# Mutating a minibinder against restriction endonuclease subunit S

The target is restriction endonuclease subunit S from Mycoplasma bradburyae.

Target sequence: MTKKNKYSKISDFASIKNGKNNVSDSLSQGKYPFFDRSKNIKYSNEYLFDTKAIIIPGEGSEFFPRYFEGKFDLHQRCYAIYDIKDIDPKYLYYYILVNKSLLRKRAGGSTVSSLRMGDIANFPLLLPDLKKTKFNFKYLI

Starting binder sequence: DDEKVELTDSEYLIVAIVAKALMIEGERVQKQFPDYVVKLPKRVYRDKNGDLHIVTEIKLVPRRKKQ

Modelled complex:
Amino acid sequence: MTKKNKYSKISDFASIKNGKNNVSDSLSQGKYPFFDRSKNIKYSNEYLFDTKAIIIPGEGSEFFPRYFEGKFDLHQRCYAIYDIKDIDPKYLYYYILVNKSLLRKRAGGSTVSSLRMGDIANFPLLLPDLKKTKFNFKYLI
Amino acid sequence: DDEKVELTDSEYLIVAIVAKALMIEGERVQKQFPDYVVKLPKRVYRDKNGDLHIVTEIKLVPRRKKQ
């Protein structure tokens, strides 16, 4: 018999941090991707993270997540969800992608929607039993 | 594989989330590659240890010529 007091949210399974750099620090070419709020990939010769991460723009209309593994730099108004434990990172990525409209509803601001760290950290996480489930992704061109 | 797989309620939910995510990513990729048709094959099978595998793909197929 289990008492219902368990809350599942993204921060229960992952760390969340914003970046430190501005677009003016980015390059048209470089060693590492620089993720900002735009759709276009920019570059940097420095990196802030070397990890598996789900990257979410902190301002805009869609909050479309990206999945990346490796070394990357990150805009101060973008968030990385990383050090994901106890759940498959690809499940979490798919879950956020499917629910981005609900994430948008939590966003603040009057003219341009923006996300605070808490809007991501406290976002509800639906936890099916993942123990016996494996995810394989093929990207074939 | 084409094998029919019995799913628990939890596994059904997982497969549904993956299927919807794949469609959303496919739409994004389709906009990026308008000269292609984006195919989104998904395979679900259970291995001999009882683990469920969800294998997803994004494939680009050239469009059929109109004339």
């Amino acid at each position: 018999m289990t008492k219902k007091n368990k809350y599942s949210k993204i921060s229960d399974f992952a760390s969340i941090k914003n970046g430190k750099n501005n677009v003016s620090d980015s390059l048209s070419q470089g060693k590492y991707p620089f993720f900002d709020r735009s759709k276009n990939i920019k570059y940097s010769n420095e990196y802030l993270f070397d990890t598996k991460a789900i990257i979410i723009p902190g301002e805009g209309s869609e909050f479309f997540p990206r999945y990346f593994e490796g070394k990357f730099d990150l805009h101060q108004r973008c968030y990385a969800i990383y050090d994901i434990k106890d759940i498959d990172p690809k499940y979490l990525y798919y879950y956020i992608l499917v629910n981005k409209s609900l994430l948008r509803k939590r966003a603040g601001g009057s003219t341009v929607s923006s996300l605070r760290m808490g809007d991501i950290a406290n976002f509800p996480l639906l936890l099916p039993d993942l123990k016996k489930t494996k995810f394989n992704f093929k990207y074939l061109i | 594989d084409d094998e029919k797989v019995e799913l628990t309620d939890s596994e059904y939910l997982i497969v549904a989330i993956v299927a919807k995510a794949l469609m959303i990513e496919g739409e994004r990729v389709q906009k990026q590659f308008p000269d292609y048709v984006v195919k989104l094959p998904k395979r679900v099978y259970r291995d001999k240890n009882g683990d469920l595998h969800i294998v997803t793909e994004i494939k680009l197929v050239p469009r059929r010529k109109k004339q």

All structures and binding outcomes described here are computed, not measured.

## Design 1: I17F and H53D

With the binder mutations I17F and H53D, the modelled interface deteriorates. On the binder's helix, F17 keeps isoleucine's contacts with target Y91, Y94 and Y95 and adds V98. On its strand, D53 gains a hydrogen bond to target N136. However, binder N49 loses its backbone hydrogen bond to target K132, and the salt bridge to target K134 passes from binder D51 to D47. Either mutation could be responsible, and neither is kept.

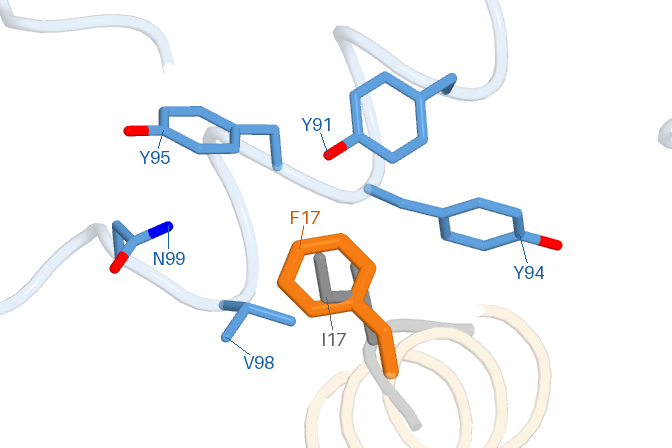
I17F, with the old side chain in gray, the new one in orange, and target Y91, Y94, Y95 and V98 in blue. In every panel, a dashed line is a polar contact in that particular model; a bond that most other predictions lack is treated as absent in the text.

## Design 2: S10D, D51Y and K59E

Combining S10D, D51Y and K59E gives a design predicted to bind more tightly. Helix residue D10 retains serine's hydrogen bond to the backbone of target D129 and settles against P128, despite D129's like charge. On the strand, Y51 gives up a salt bridge but lies against target K132 and K134, whose long carbon chains may suit an aromatic ring. E59 makes no lasting contact. The credit cannot be divided, and all three enter the parent sequence, the basis for further mutations.

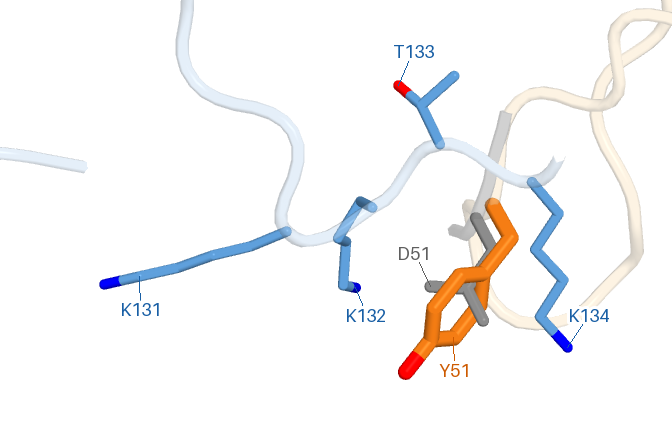
D51Y beside target K132 and K134.

## Design 3: A21G and T56A

A21G and T56A together improve the modelled interface. Helix residue G21 only grazes target Y94, which alanine rested against. Strand residue A56 preserves the backbone hydrogen bonds to target N136 and K138 and the contact with F137. Smaller side chains may let the binder seat more closely, though the only clear gain is binder L13 meeting target P128. Both mutations join the parent sequence.

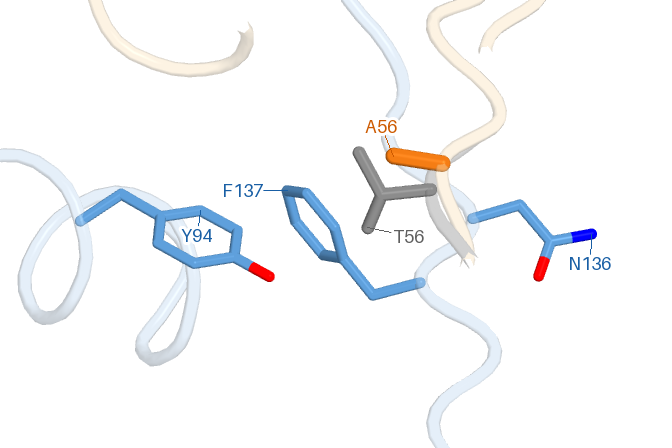
T56A near target Y94, N136 and F137.

## Design 4: L22F, I24V and I54V

The design carrying L22F, I24V and I54V is predicted to bind more weakly. On the helix, F22 engages target Y94 more fully than leucine, but V24 loses target F64 and V98, keeping only L97. On the strand, V54 loses target T133. The valines' shorter reach may cost more than the added ring supplies. The parent sequence stands.

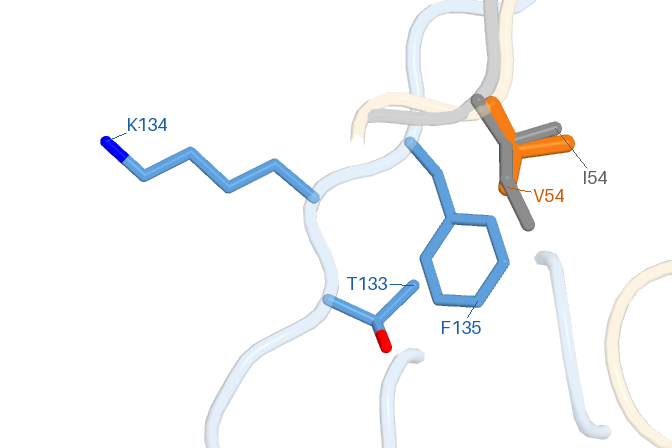
I54V alongside target T133, K134 and F135.

## Design 5: I17P and L22H

After I17P and L22H, the modelled interface deteriorates sharply, and the binder cannot be placed reliably. In the parent sequence, I17 lies against target Y91, Y94, Y95 and V98, while L22 skims Y94. Proline lacks the backbone hydrogen that a helix needs and probably distorts this stretch, although histidine may contribute. Both are discarded.

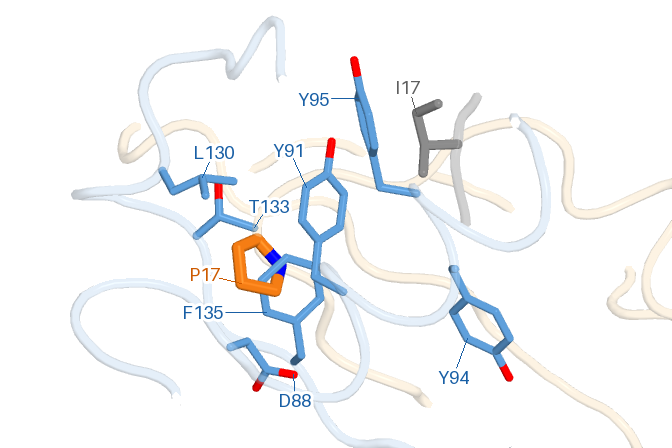
I17P laid onto the parent's pose, near target Y91, Y94 and Y95.

## Design 6: I14K and E25N

Introducing I14K and E25N makes predicted binding far weaker, with no dependable bound arrangement. Both sites are on the helix. I14 ordinarily fills a largely nonpolar pocket formed by target Y91, P128, L130, T133 and F135, where burying a charge is likely costly. Asparagine may also fail to reproduce E25's hydrogen bonds to target Y93 and Y139. Neither mutation is retained.

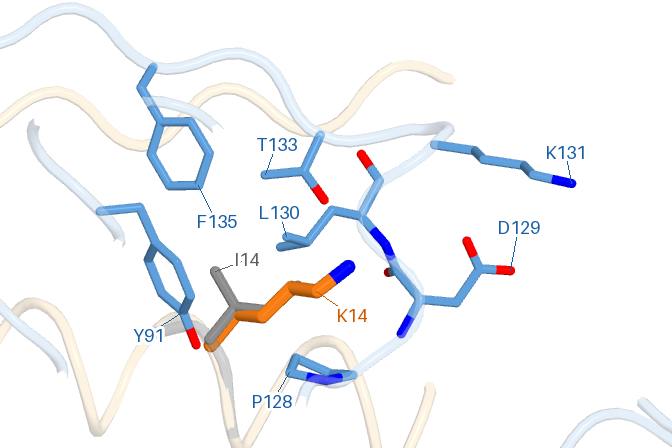
I14K superimposed on the parent's pose, among target Y91, P128, L130 and F135.

## Design 7: D10S and E25D

D10S and E25D leave the modelled interface about as good as before. S10 loses the hydrogen bond to target D129's backbone. D25 no longer reaches target Y139, but still hydrogen-bonds to Y93 and now touches Y94 and L97. A shorter acid thus appears tolerable at position 25. The parent sequence is unchanged.

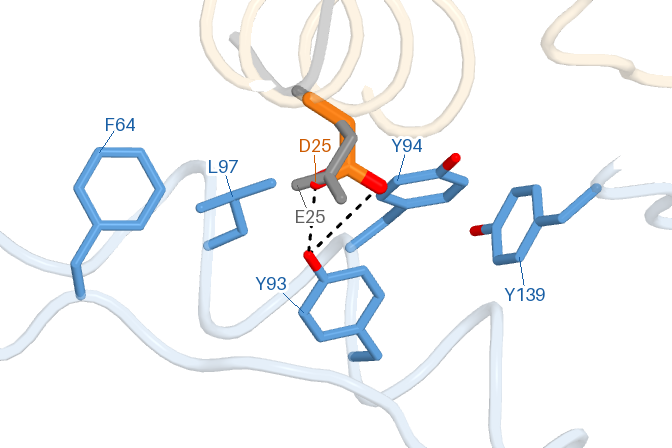
E25D with target Y93, Y94, L97 and Y139.

## Design 8: E25V, N49E and Y51L

With E25V, N49E and Y51L, the binder is predicted to bind far more weakly. It adopts a different pose, in which none of the new residues holds a contact. Valine cannot make E25's hydrogen bonds to the target tyrosines, a plausible cause, but the changes at loop position 49 and strand position 51, both formerly beside target K132, may also matter. All three are dropped.

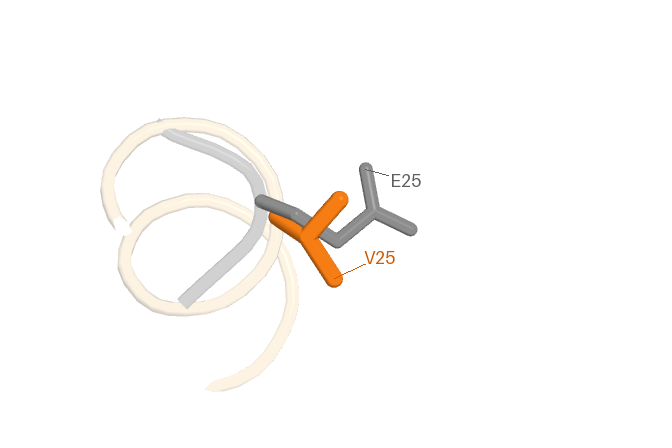
E25V, with the old binder laid onto the new pose and no target residue close enough to draw.

## Design 9: I54V and L60Y

Pairing I54V with L60Y makes little difference to predicted binding. V54 loses target T133 but retains F135 and the backbone hydrogen bonds to K134 and N136. Further along the strand, Y60 exchanges target I141 for Y139. This tolerance suggests that design 4 suffers mainly from its helix mutations. The parent sequence stays.

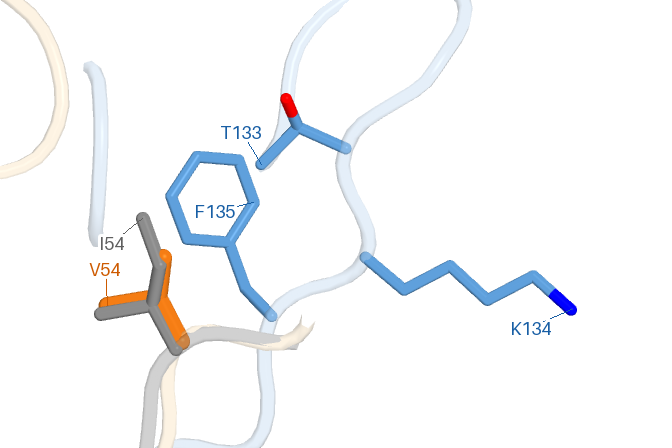
I54V next to target T133 and F135.

## Design 10: E6K and I14L

The modelled interface holds level under E6K and I14L. Loop position 6 has no stable contact with either side chain. L14 touches the same target pocket residues as isoleucine, suggesting that a similarly sized nonpolar group serves equally well. Binder N49 regains its hydrogen bond to target K132, while binder D10 loses its bond to D129. Neither mutation is adopted.

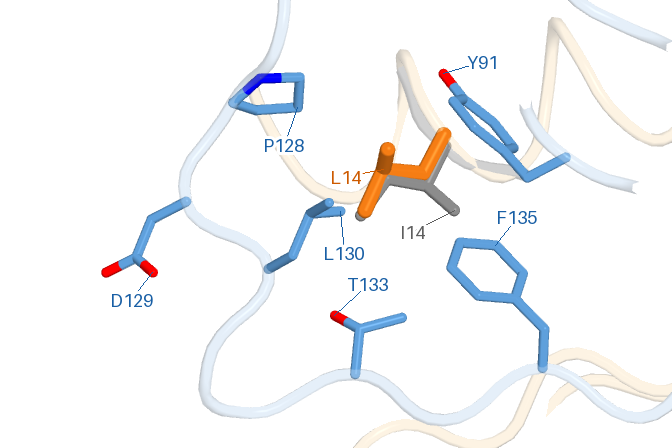
I14L among target Y91, P128, L130 and F135.

## Design 11: Q32E and F33N

Q32E and F33N yield a design predicted to bind more tightly. At the helix end, E32 forms a salt bridge with target R66, where glutamine had no lasting partner. Loop residue N33 gives up only a glancing contact with target I141. Binder E25 also trades its hydrogen bond to target Y93 for one to Y94 and a salt bridge with K90. Better charge pairing is a likely explanation, though neither mutation is tested alone. Both enter the parent sequence.

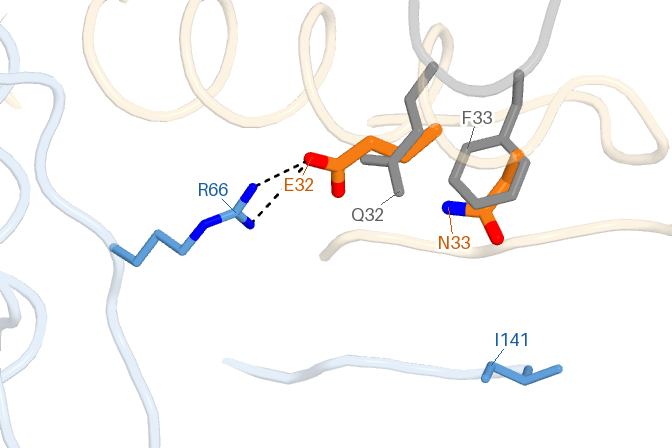
Q32E and F33N with target R66 and I141.

## Design 12: I14W and G50M

When I14W and G50M are introduced, the modelled interface deteriorates greatly. W14 touches the same pocket residues as isoleucine, and strand residue M50, like glycine, only brushes target K132. Farther away, binder E25 loses its bonds to target K90 and Y94, returning to Y93. Tryptophan may be too bulky for the pocket and shift the helix. Both are rejected.

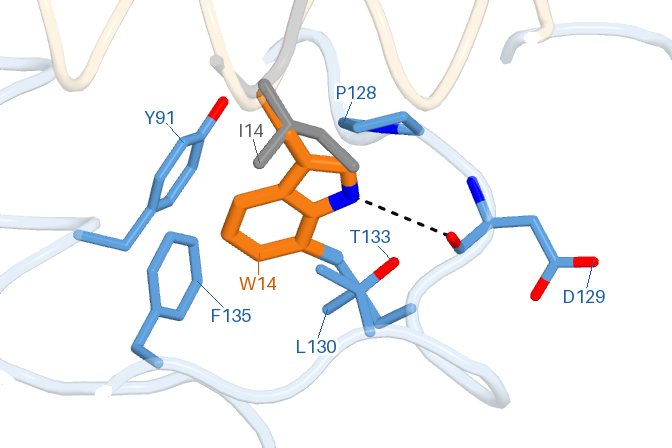
I14W amid target Y91, P128, L130 and F135.

## Design 13: D10P and E57A

Predicted binding is essentially unchanged by D10P and E57A. P10 loses the hydrogen bond to target D129 and only skims P128, while strand residue A57 still meets target K138. Proline is probably tolerated because position 10 lies near the helix start, where its missing backbone hydrogen matters little. The parent sequence is retained.

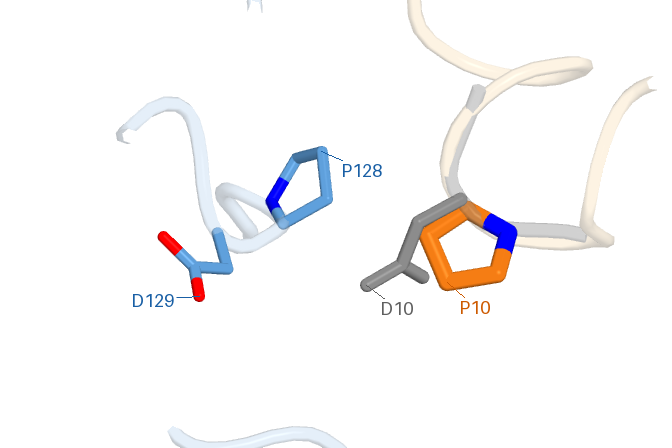
D10P beside target P128 and D129.

## Design 14: V18T and A56T

With V18T and A56T, the design is predicted to bind more weakly. Helix residue V18 nestles among target Y91, Y94, F135 and F137, and threonine loses Y91 and F135. T56 keeps alanine's contacts. A hydroxyl at position 18 probably suits these aromatic surroundings less well than valine's methyl group. Neither mutation carries forward.

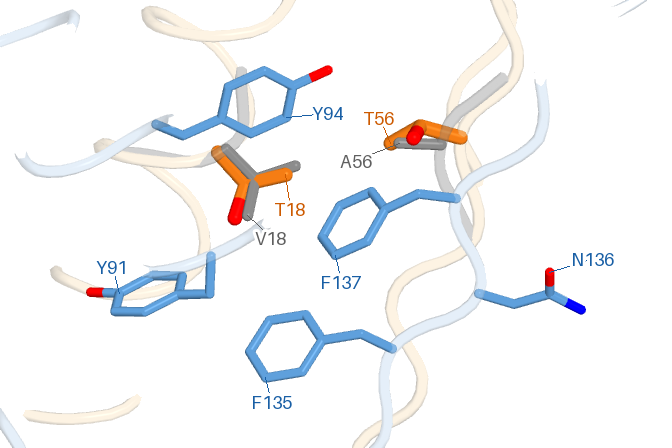
V18T and A56T with target Y91, Y94, F135 and F137.

## Design 15: Y51N and A56T

Y51N and A56T produce no appreciable change in predicted binding. N51 loses target K132 but stays against K134, and T56 again preserves the strand pairing. Since A56T is tolerated here, V18T becomes the likelier cause of design 14's decline. The parent sequence remains as it is.

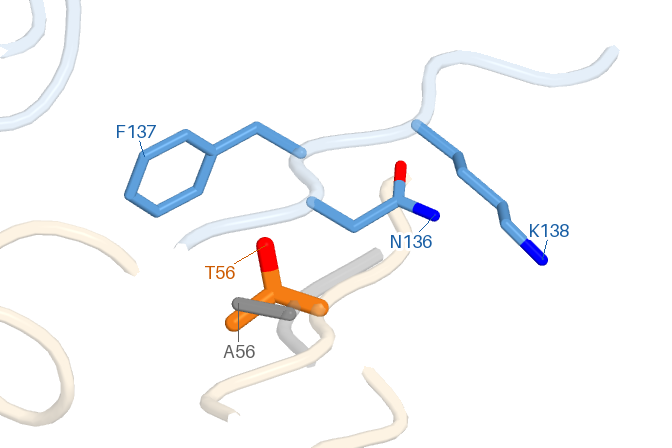
A56T alongside target N136, F137 and K138.

## Design 16: E25T and E57G

Under E25T and E57G, the modelled interface deteriorates severely. T25 touches target I141 instead of K90, Y93 and Y94, and G57 loses target K138. Binder I14 and V18 also part from target Y91. Removing the acid may unseat the helix, while flexible glycine may loosen the strand. Both are set aside.

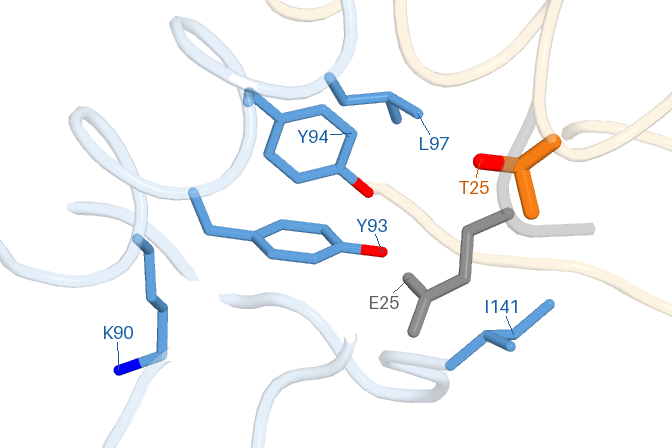
E25T with target K90, Y93, Y94 and I141.

## Design 17: Y51I and L60Y

The combination of Y51I and L60Y is predicted to bind more weakly. I51 adds target T133 to its lysine contacts, whereas Y60 keeps target I141 but loses Y139. Binder V29 also loses Y139, and binder E25 its salt bridge to target K90. L60Y is tolerated in design 9, from an earlier parent sequence, so the cause is uncertain. Neither is kept.

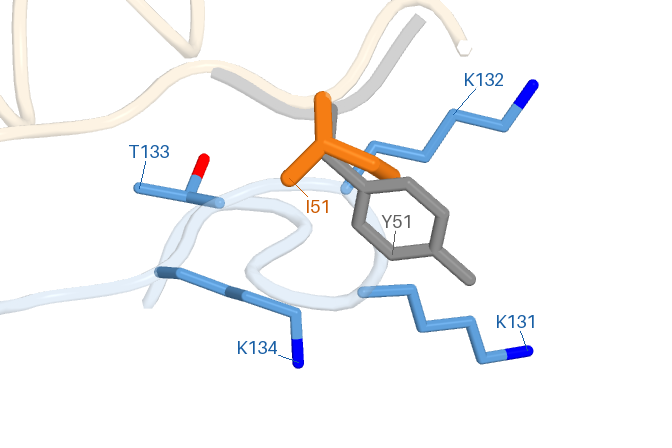
Y51I beside target K132, T133 and K134.

## What the target wants from a binder

The best is design 11, carrying S10D, A21G, Q32E, F33N, D51Y, T56A and K59E. Its interface is confidently modelled, and it is predicted to bind far more tightly than the start.

Final sequence: DDEKVELTDDEYLIVAIVAKGLMIEGERVQKENPDYVVKLPKRVYRDKNGYLHIVAEIELVPRRKKQ

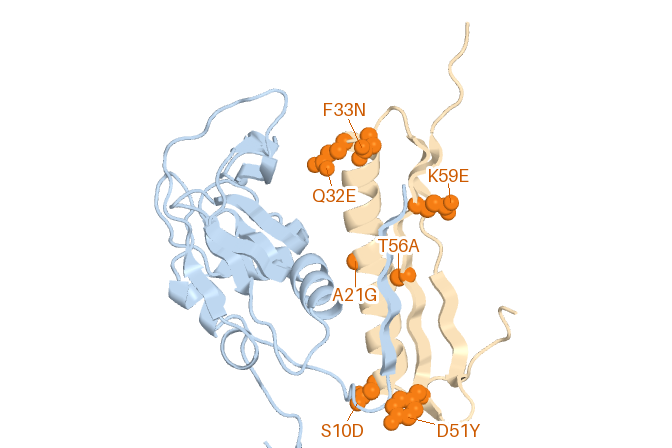
The final complex, with the target pale blue, the binder pale orange and side chains that differ from the start as orange spheres.

The predictions favor a helix with a nonpolar face, formed by binder I14, I17, V18 and I24, against the target's aromatic-rich surface. Position 14 suits isoleucine or leucine, and position 21 can be as small as glycine. Acids at 25 and 32 complement target K90 and R66. Every design that removes the acid at 25 fares far worse, though each carries other mutations.

They also favor a strand whose backbone, at binder positions 52, 54, 56, 58 and 60, pairs with target K132 through L140. Its side chains add nonpolar contact: isoleucine or valine at 54 with target F135, alanine or threonine at 56 with F137, and I58 and L60 with Y139. Binder positions 10 and 51 accept some variety.

The choices to avoid, all inferred from combined mutations, are charge or great bulk at 14, proline in mid-helix, a polar group at 18, a shorter side chain at 24 and a neutral residue at 25.